How can a binder grip a surface where oily side chains lie among charged groups and exposed backbone? That is the problem posed by this site of helices, loops and strand on a bacterial DUF1330 domain-containing protein. The binder is a nanobody, numbered sequentially along its chain. All structures and binding effects here are computed, not measured.

Target: MNNYKEFITMLSSEFNRYLMENEKLAKKIPVNAMIIFQVDGEEEFNKWHKDVSLKNKESGQPVIFLNVKKWRTHSSIEELSMANP

Starting nanobody: EVKLVESGGGLVQPGGSLRLSCAASGRTSSIKYLGWYRQTPGKQRDLVAGITSGGSTKYGDSVKGRFTISRDNTKNTVYLQMNSLKPEDTAVYYCAAFIYDRELGIPIFNWGQGTQVTVSS

Co-folded model of the target and the binder:
Amino acid sequence: MNNYKEFITMLSSEFNRYLMENEKLAKKIPVNAMIIFQVDGEEEFNKWHKDVSLKNKESGQPVIFLNVKKWRTHSSIEELSMANP
Amino acid sequence: EVKLVESGGGLVQPGGSLRLSCAASGRTSSIKYLGWYRQTPGKQRDLVAGITSGGSTKYGDSVKGRFTISRDNTKNTVYLQMNSLKPEDTAVYYCAAFIYDRELGIPIFNWGQGTQVTVSS
């Protein structure tokens, strides 16, 4: 699967919403932190994401690993109907 | 190198208004704004106003009804309109966002350097 960039974008959007609902977690994130997701069941993505992220890390930059145990995509269709113009 | 730059802070009398802006500077990258936080000396950063990619907003209890977060997608800028300012609003205000490398999509959680807002007689 070669759409890891899209997966990171979805995870970041979900994490954004999670932070807004869980303000105590936001207090723990250092300035300039690089976020590395580790998603249960996505071992190929996890390895790629970690390897690429650490390769691009700046000296002294904080790294925060986030374990994602349950997740949903935002791209699901919730309702659909056939239009008959 | 990309960094978040806040502007619009300053000294204002109680009851006054300020509008904060946050924009990314440097090499253009994908950016996903989270919103605004503030910090007073000796305290942790608190959420002031958040915004999602879908445009949903959330406000801290002490600013509801007085502050409005908005985003201008054509300018890739997020704003905080602050009305009816009180001395308790005095703080350094920080915007927060994920900044992404265009090629790799690596997310960097970032805070701006902050802009001082002082509400005093």
């Amino acid at each position: 699967m070669n759409n890891y960039k899209e997966f990171i974008t979805m995870l970041s959007s979900e994490f954004n919403r999670y932070l807004m609902e869980n303000e105590k977690l936001a207090k723990k994130i250092p300035v300039n932190a690089m976020i590395i997701f580790q998603v249960d069941g996505e071992e190929e993505f996890n390895k790629w994401h970690k390897d690429v992220s650490l390769k691009n890390k700046e000296s002294g930059q904080p790294v925060i690993f986030l374990n994602v145990k349950k997740w949903r995509t935002h791209s699901s269709i919730e309702e659909l109907s056939m239009a008959n113009p | 190198e990309v960094k978040l730059v806040e502007s619009g802070g300053g000294l204002v009398q109680p009851g006054g208004s300020l509008r904060l802006s946050c924009a990314a500077s440097g090499r253009t990258s994908s950016i996903k704004y989270l919103g605004w936080y503030r910090q007073t000396p000796g305290k942790q950063r608190d959420l002031v106003a958040g915004i999602t990619s879908g445009g949903s907003t959330k406000y801290g209890d002490s600013v509801k009804g007085r502050f409005t977060i908005s985003r201008d997608n054509t300018k890739n800028t997020v704003y905080l309109q602050m009305n009816s300012l009180k001395p308790e609003d005095t703080a350094v205000y920080y915007c927060a966002a994920f900044i992404y490398d265009r090629e790799l999509g690596i997310p960097i959680f970032n805070w701006g350097q902050g802009t001082q807002v002082t509400v005093s007689s």

Each design makes swaps in the parent sequence, the best binder so far, and is compared with it.

## Design 1

Should I expect Ile51Val + Phe98Tyr to boost binding?

Prediction: No, expect a steep decline. In the parent, Ile51 grazes target Asn16 and Met20, while Phe98 rests against target Ser12 and Phe15. The variant has no reliable modelled placement, and neither swap can be singled out.

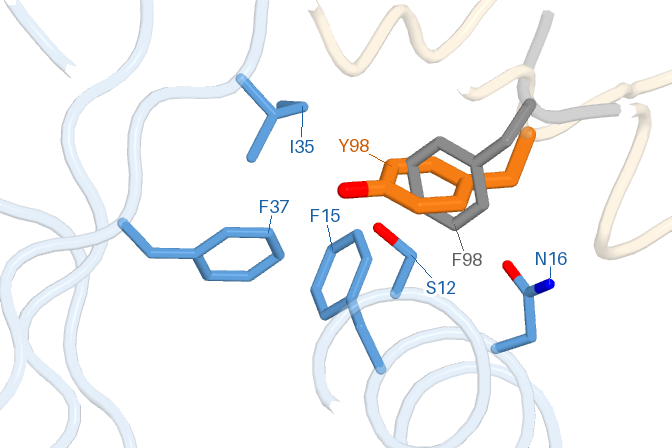
Phe98Tyr near target Ser12 and Phe15, with the old side chain gray, the new one orange and target residues blue. Dashes in these pictures mark polar contacts in a single prediction; the text goes by what most predictions agree on, which may be fewer bonds.

## Design 2

Is Ile106Asp likely to make the binder stickier?

Prediction: No, likely less sticky. Ile106, in the binder's CDR3 loop, touches target Met34, Val52 and Ser53. No dependable complex emerges with aspartate, whose charge probably suits this largely oily patch poorly.

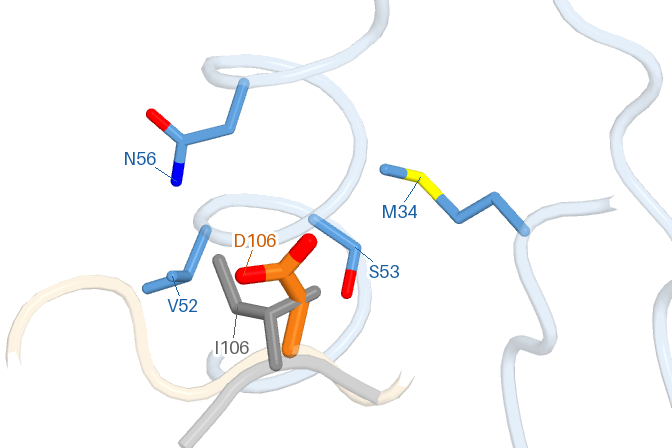
Ile106Asp beside target Met34, Val52 and Ser53.

## Design 3

Does Lys58Leu reduce the binder's hold?

Prediction: Yes, the hold is reduced. Lys58, in CDR2, lies against target Met20, hydrogen-bonds to its backbone and forms a salt bridge with target Glu23. Leucine can supply neither polar link, which may explain why its docking is uncertain.

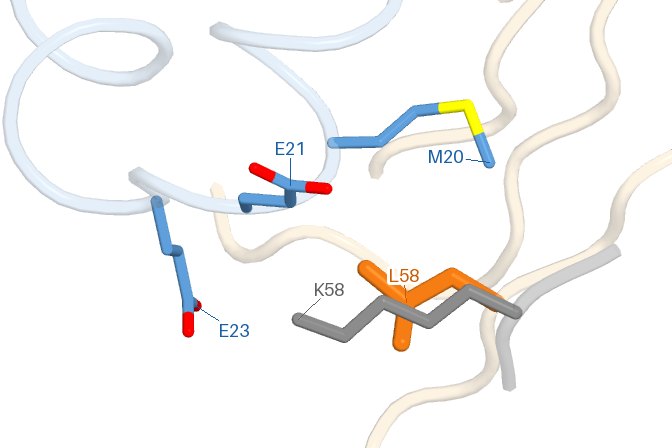
Lys58Leu beside target Met20, Glu21 and Glu23.

## Design 4

Should I expect Arg102Asp to boost binding?

Prediction: No, expect little change. Binder Arg102 only brushes target Lys5, whereas aspartate hydrogen-bonds to it through the backbone. Binder Tyr100 loses its contacts with target Ser12, perhaps offsetting that gain.

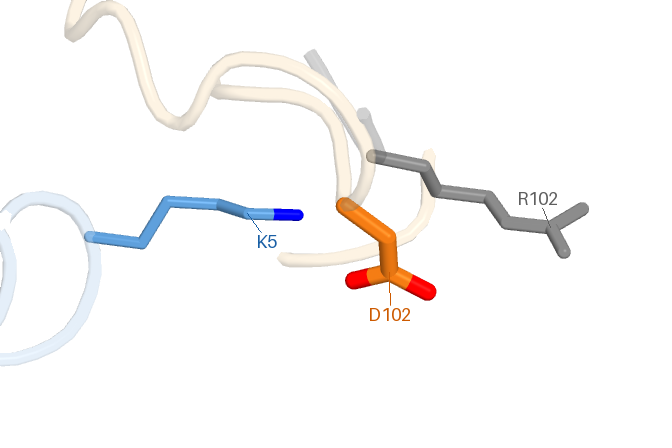
Arg102Asp near target Lys5.

## Design 5

Is Tyr100Trp likely to make the binder stickier?

Prediction: No, likely about unchanged. Binder Tyr100 touches and hydrogen-bonds to target Ser12, while tryptophan merely skims Thr9 and Ser12. New contacts elsewhere, including a salt bridge from binder Asp46 to target Lys27, may compensate.

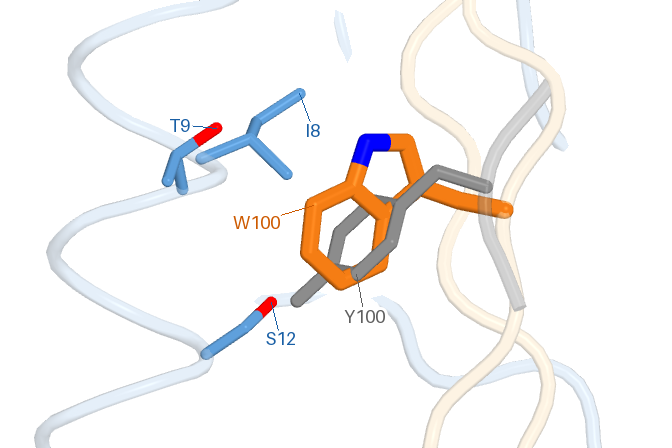
Tyr100Trp beside target Ile8, Thr9 and Ser12.

## Design 6

Does Lys32Asp + Phe109Tyr loosen the binder's hold?

Prediction: Yes, the hold weakens. In the parent, Lys32 of CDR1 hydrogen-bonds to target Ser13, and Phe109 of CDR3 nestles against target Ile29 and Ile35. The variant cannot be placed reliably, and either swap could be responsible.

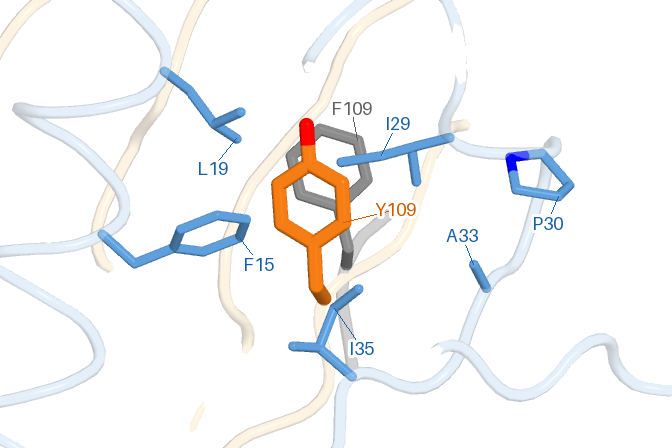
Phe109Tyr near target Ile29, Ala33 and Ile35.

## Design 7

Should I expect Gly105Leu + Pro107Thr to boost binding?

Prediction: Yes, a large boost is likely. Binder Gly105 scarcely reaches the target, but leucine meets its Lys5, Trp48 and Val52. Binder Thr107 keeps proline's backbone pairing with target Ile35 and adds a side-chain hydrogen bond to that backbone. Either CDR3 swap could contribute, and contacts also shift elsewhere. This becomes the parent sequence.

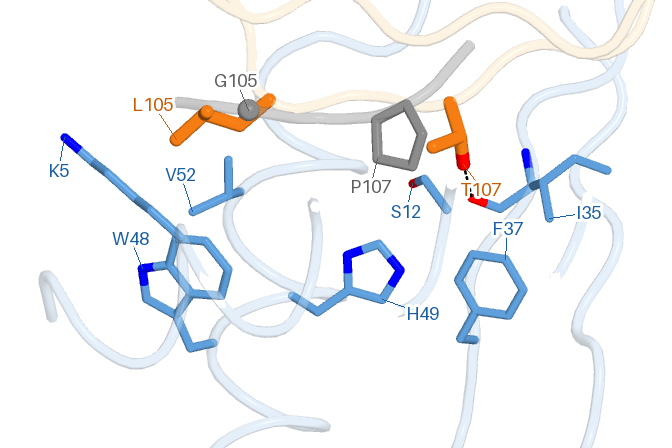
Gly105Leu + Pro107Thr among target Lys5, Ile35, Trp48 and Val52.

## Design 8

Is Thr52Ser + Lys58Glu likely to make the binder stickier?

Prediction: No, likely far less sticky. Parent Thr52 touches target Asn16 and Met20, and parent Lys58 hydrogen-bonds to Met20's backbone. Serine drops a methyl group, and glutamate brings negative charge near target Glu21 and Glu23. Either might hurt, but there is no trustworthy complex to inspect.

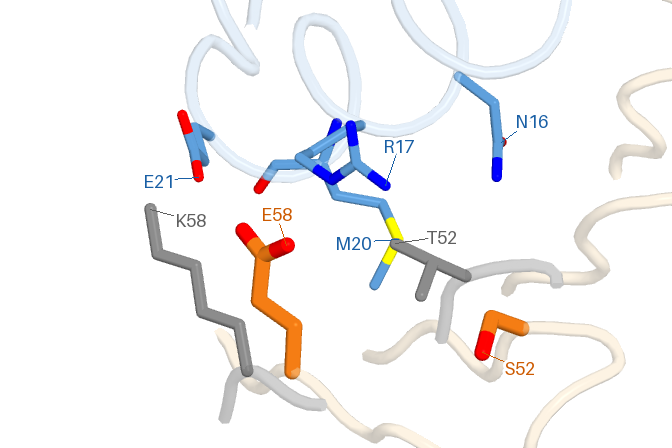
Thr52Ser + Lys58Glu near target Asn16, Met20 and Glu21.

## Design 9

Does Leu104Met + Phe109His reduce the binder's hold?

Prediction: Yes, greatly. Binder Leu104 contacts target Asn56, while binder Phe109 sits among target Leu19, Ala26, Ile29 and Ile35. Polar histidine plausibly suits that oily pocket poorly, though the variant's placement is uncertain and the swaps are not separated.

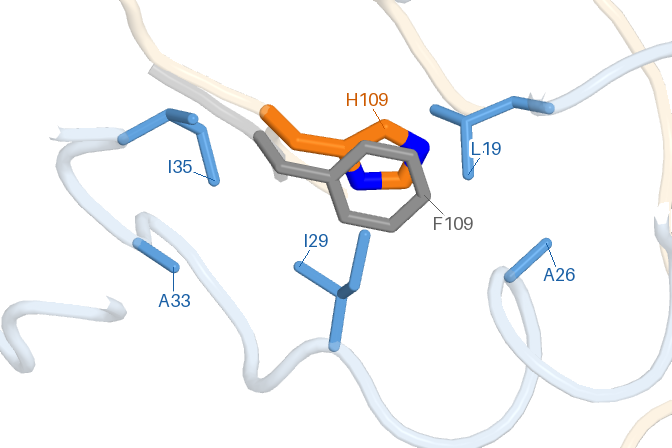
Phe109His among target Leu19, Ala26, Ile29 and Ile35.

## Design 10

Should I expect Phe109Tyr alone to boost binding?

Prediction: No, expect a steep decline. Tyrosine keeps the backbone pairing with target Asn32 and Ala33 but loses touch with Ala26, and binder Ser53 loses its hydrogen bond to target Asn16. The nonpolar pocket seems to accommodate an added hydroxyl badly.

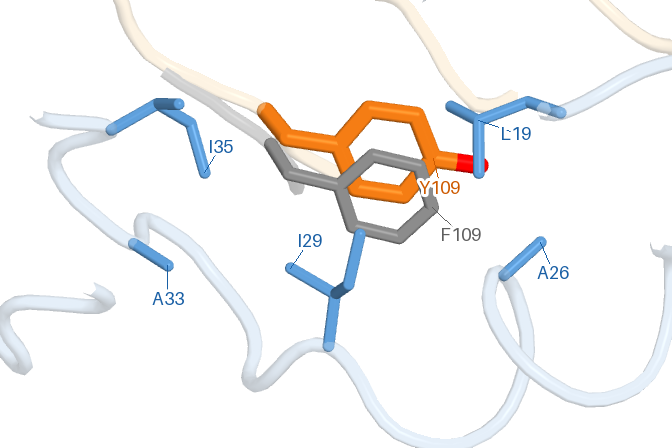
Phe109Tyr among target Leu19, Ala26, Ile29 and Ile35.

## Design 11

Is Leu105Asp likely to make the binder stickier?

Prediction: Yes, likely stickier. Aspartate gives up leucine's contact with target Val52, stays against Lys5 and Trp48, and forms a salt bridge with Lys5. A polar group may suit this charged neighbour better than an oily one. This becomes the parent sequence.

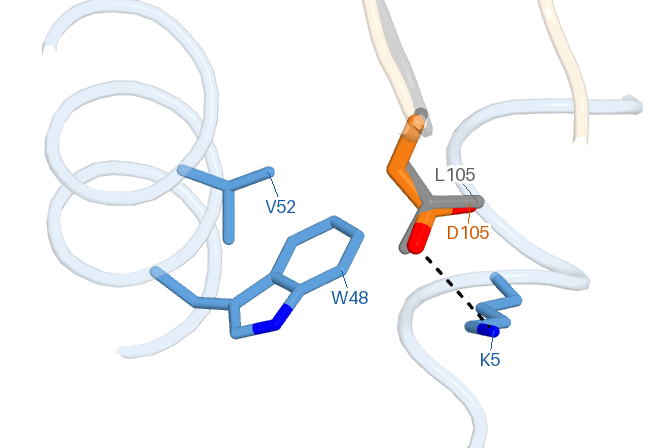
Leu105Asp beside target Lys5, Trp48 and Val52.

## Design 12

Does Leu104Val + Phe109Tyr loosen the binder's hold?

Prediction: Yes, the hold is much weaker. Valine still touches target Asn56 but loses the backbone hydrogen bond to it, and tyrosine again loses target Ala26. Given Design 10, tyrosine alone could account for the drop.

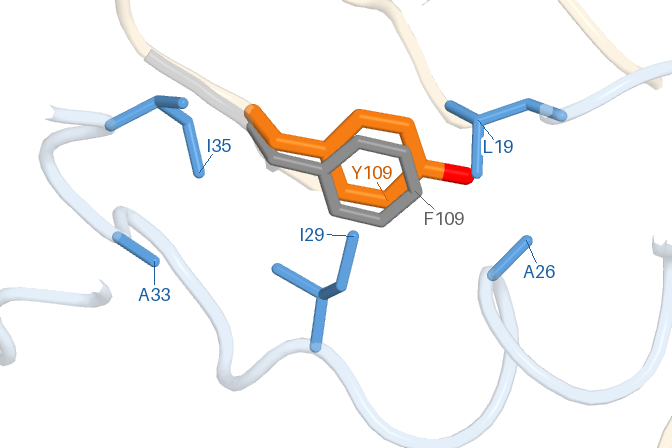
Phe109Tyr near target Leu19, Ala26 and Ile35.

## Design 13

Should I expect Lys58Ile to boost binding?

Prediction: No, expect a large decline. Isoleucine still rests on target Met20 but cannot hydrogen-bond to its backbone, and binder Thr107 loses its side-chain bond to target Ile35. Leucine, glutamate and isoleucine all lack lysine's amino group, suggesting that this donor matters.

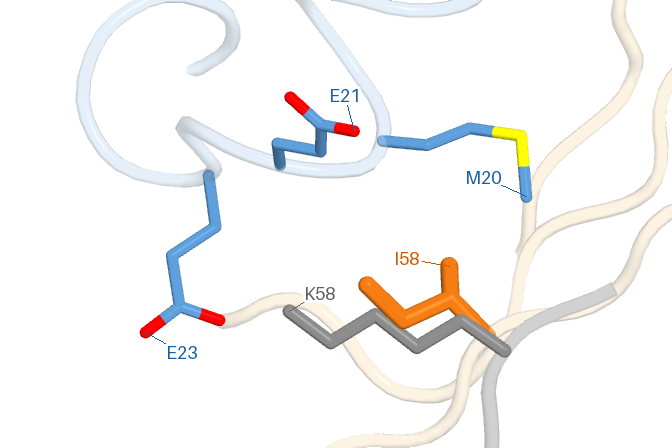
Lys58Ile beside target Met20, Glu21 and Glu23.

## Design 14

Is Thr107Phe likely to make the binder stickier?

Prediction: Yes, likely stickier. Phenylalanine keeps the contact with target Ile8 and the backbone pairing with Ile35, and now also presses against target Ser12, Ile35, Phe37 and His49. Filling this hollow apparently outweighs losing threonine's side-chain hydrogen bond. This becomes the parent sequence.

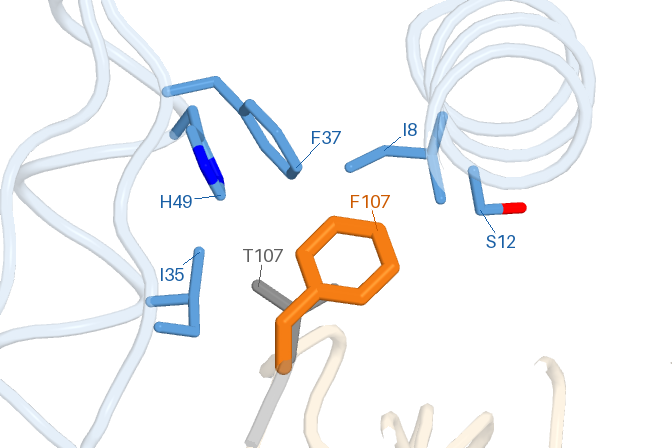
Thr107Phe among target Ile8, Ser12, Ile35, Phe37 and His49.

## Design 15

Does Ile108Met reduce the binder's hold?

Prediction: No, the hold is essentially unaffected. Binder Ile108 leans on target Met34, whereas methionine only grazes Ala33, Ile35 and Gln61. Binder Ile106 gains contact with target Ser53, possibly balancing the loss.

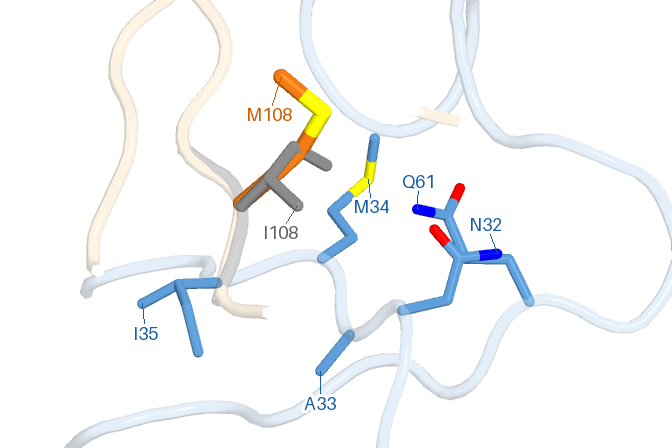
Ile108Met near target Ala33, Met34, Ile35 and Gln61.

## Design 16

Should I expect Lys32Asp + Asp105Asn to boost binding?

Prediction: No, expect little change. Binder Asn105 stays against target Trp48 but loses the salt bridge to Lys5. Binder Asp32 keeps the backbone bond to target Asn16 and adds a hydrogen bond to Ser12. The effects may cancel, or the salt bridge may be dispensable.

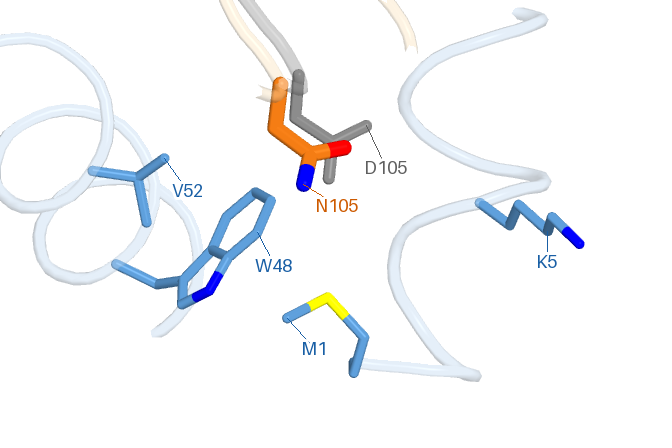
Asp105Asn beside target Lys5, Trp48 and Val52.

## Design 17

Is Phe98Tyr alone likely to make the binder stickier?

Prediction: No, likely less sticky. Binder Phe98 contacts target Ser12, Phe15, Leu19, Ile35 and Phe37. Tyrosine hydrogen-bonds to Ser12 and reaches Asn16 but loses Ile35 and Phe37, apparently a poor exchange of oily contacts for polar ones.

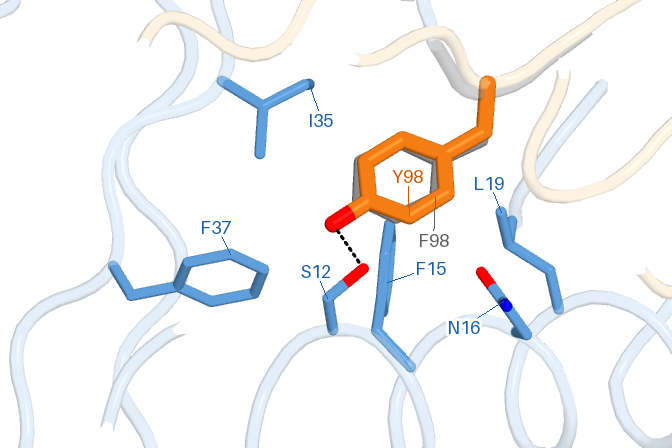
Phe98Tyr among target Ser12, Phe15, Ile35 and Phe37.

## What this target favors

Design 14 is the best overall. It differs from the start by Gly105Asp + Pro107Phe and is predicted to bind far better, with a confidently modelled interface.

Final nanobody: EVKLVESGGGLVQPGGSLRLSCAASGRTSSIKYLGWYRQTPGKQRDLVAGITSGGSTKYGDSVKGRFTISRDNTKNTVYLQMNSLKPEDTAVYYCAAFIYDRELDIFIFNWGQGTQVTVSS

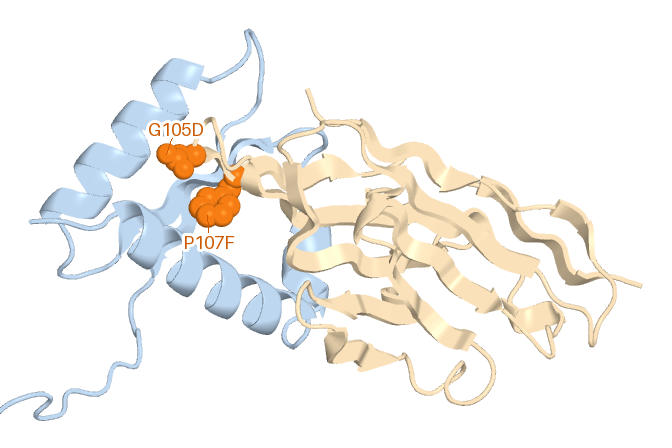
The whole final complex, with the target pale blue, the binder pale orange and side chains that differ from the start as orange spheres.

The predictions favor a CDR3 that pairs its backbone with target Asn32, Ala33 and Ile35 and sets phenylalanines at binder positions 98, 107 and 109 into the surrounding oily surface. They also favor nonpolar Ile106 against target Met34, Lys58 donating a hydrogen bond to the backbone of target Met20, and a small polar residue such as Asp105 beside target Lys5. Binder positions 100, 102 and 108 tolerate the swaps tried.

For the strongest predicted binding, avoid giving the binder polar rings at 98 or 109, a negative charge at 106, or a side chain at 58 that cannot donate a hydrogen bond.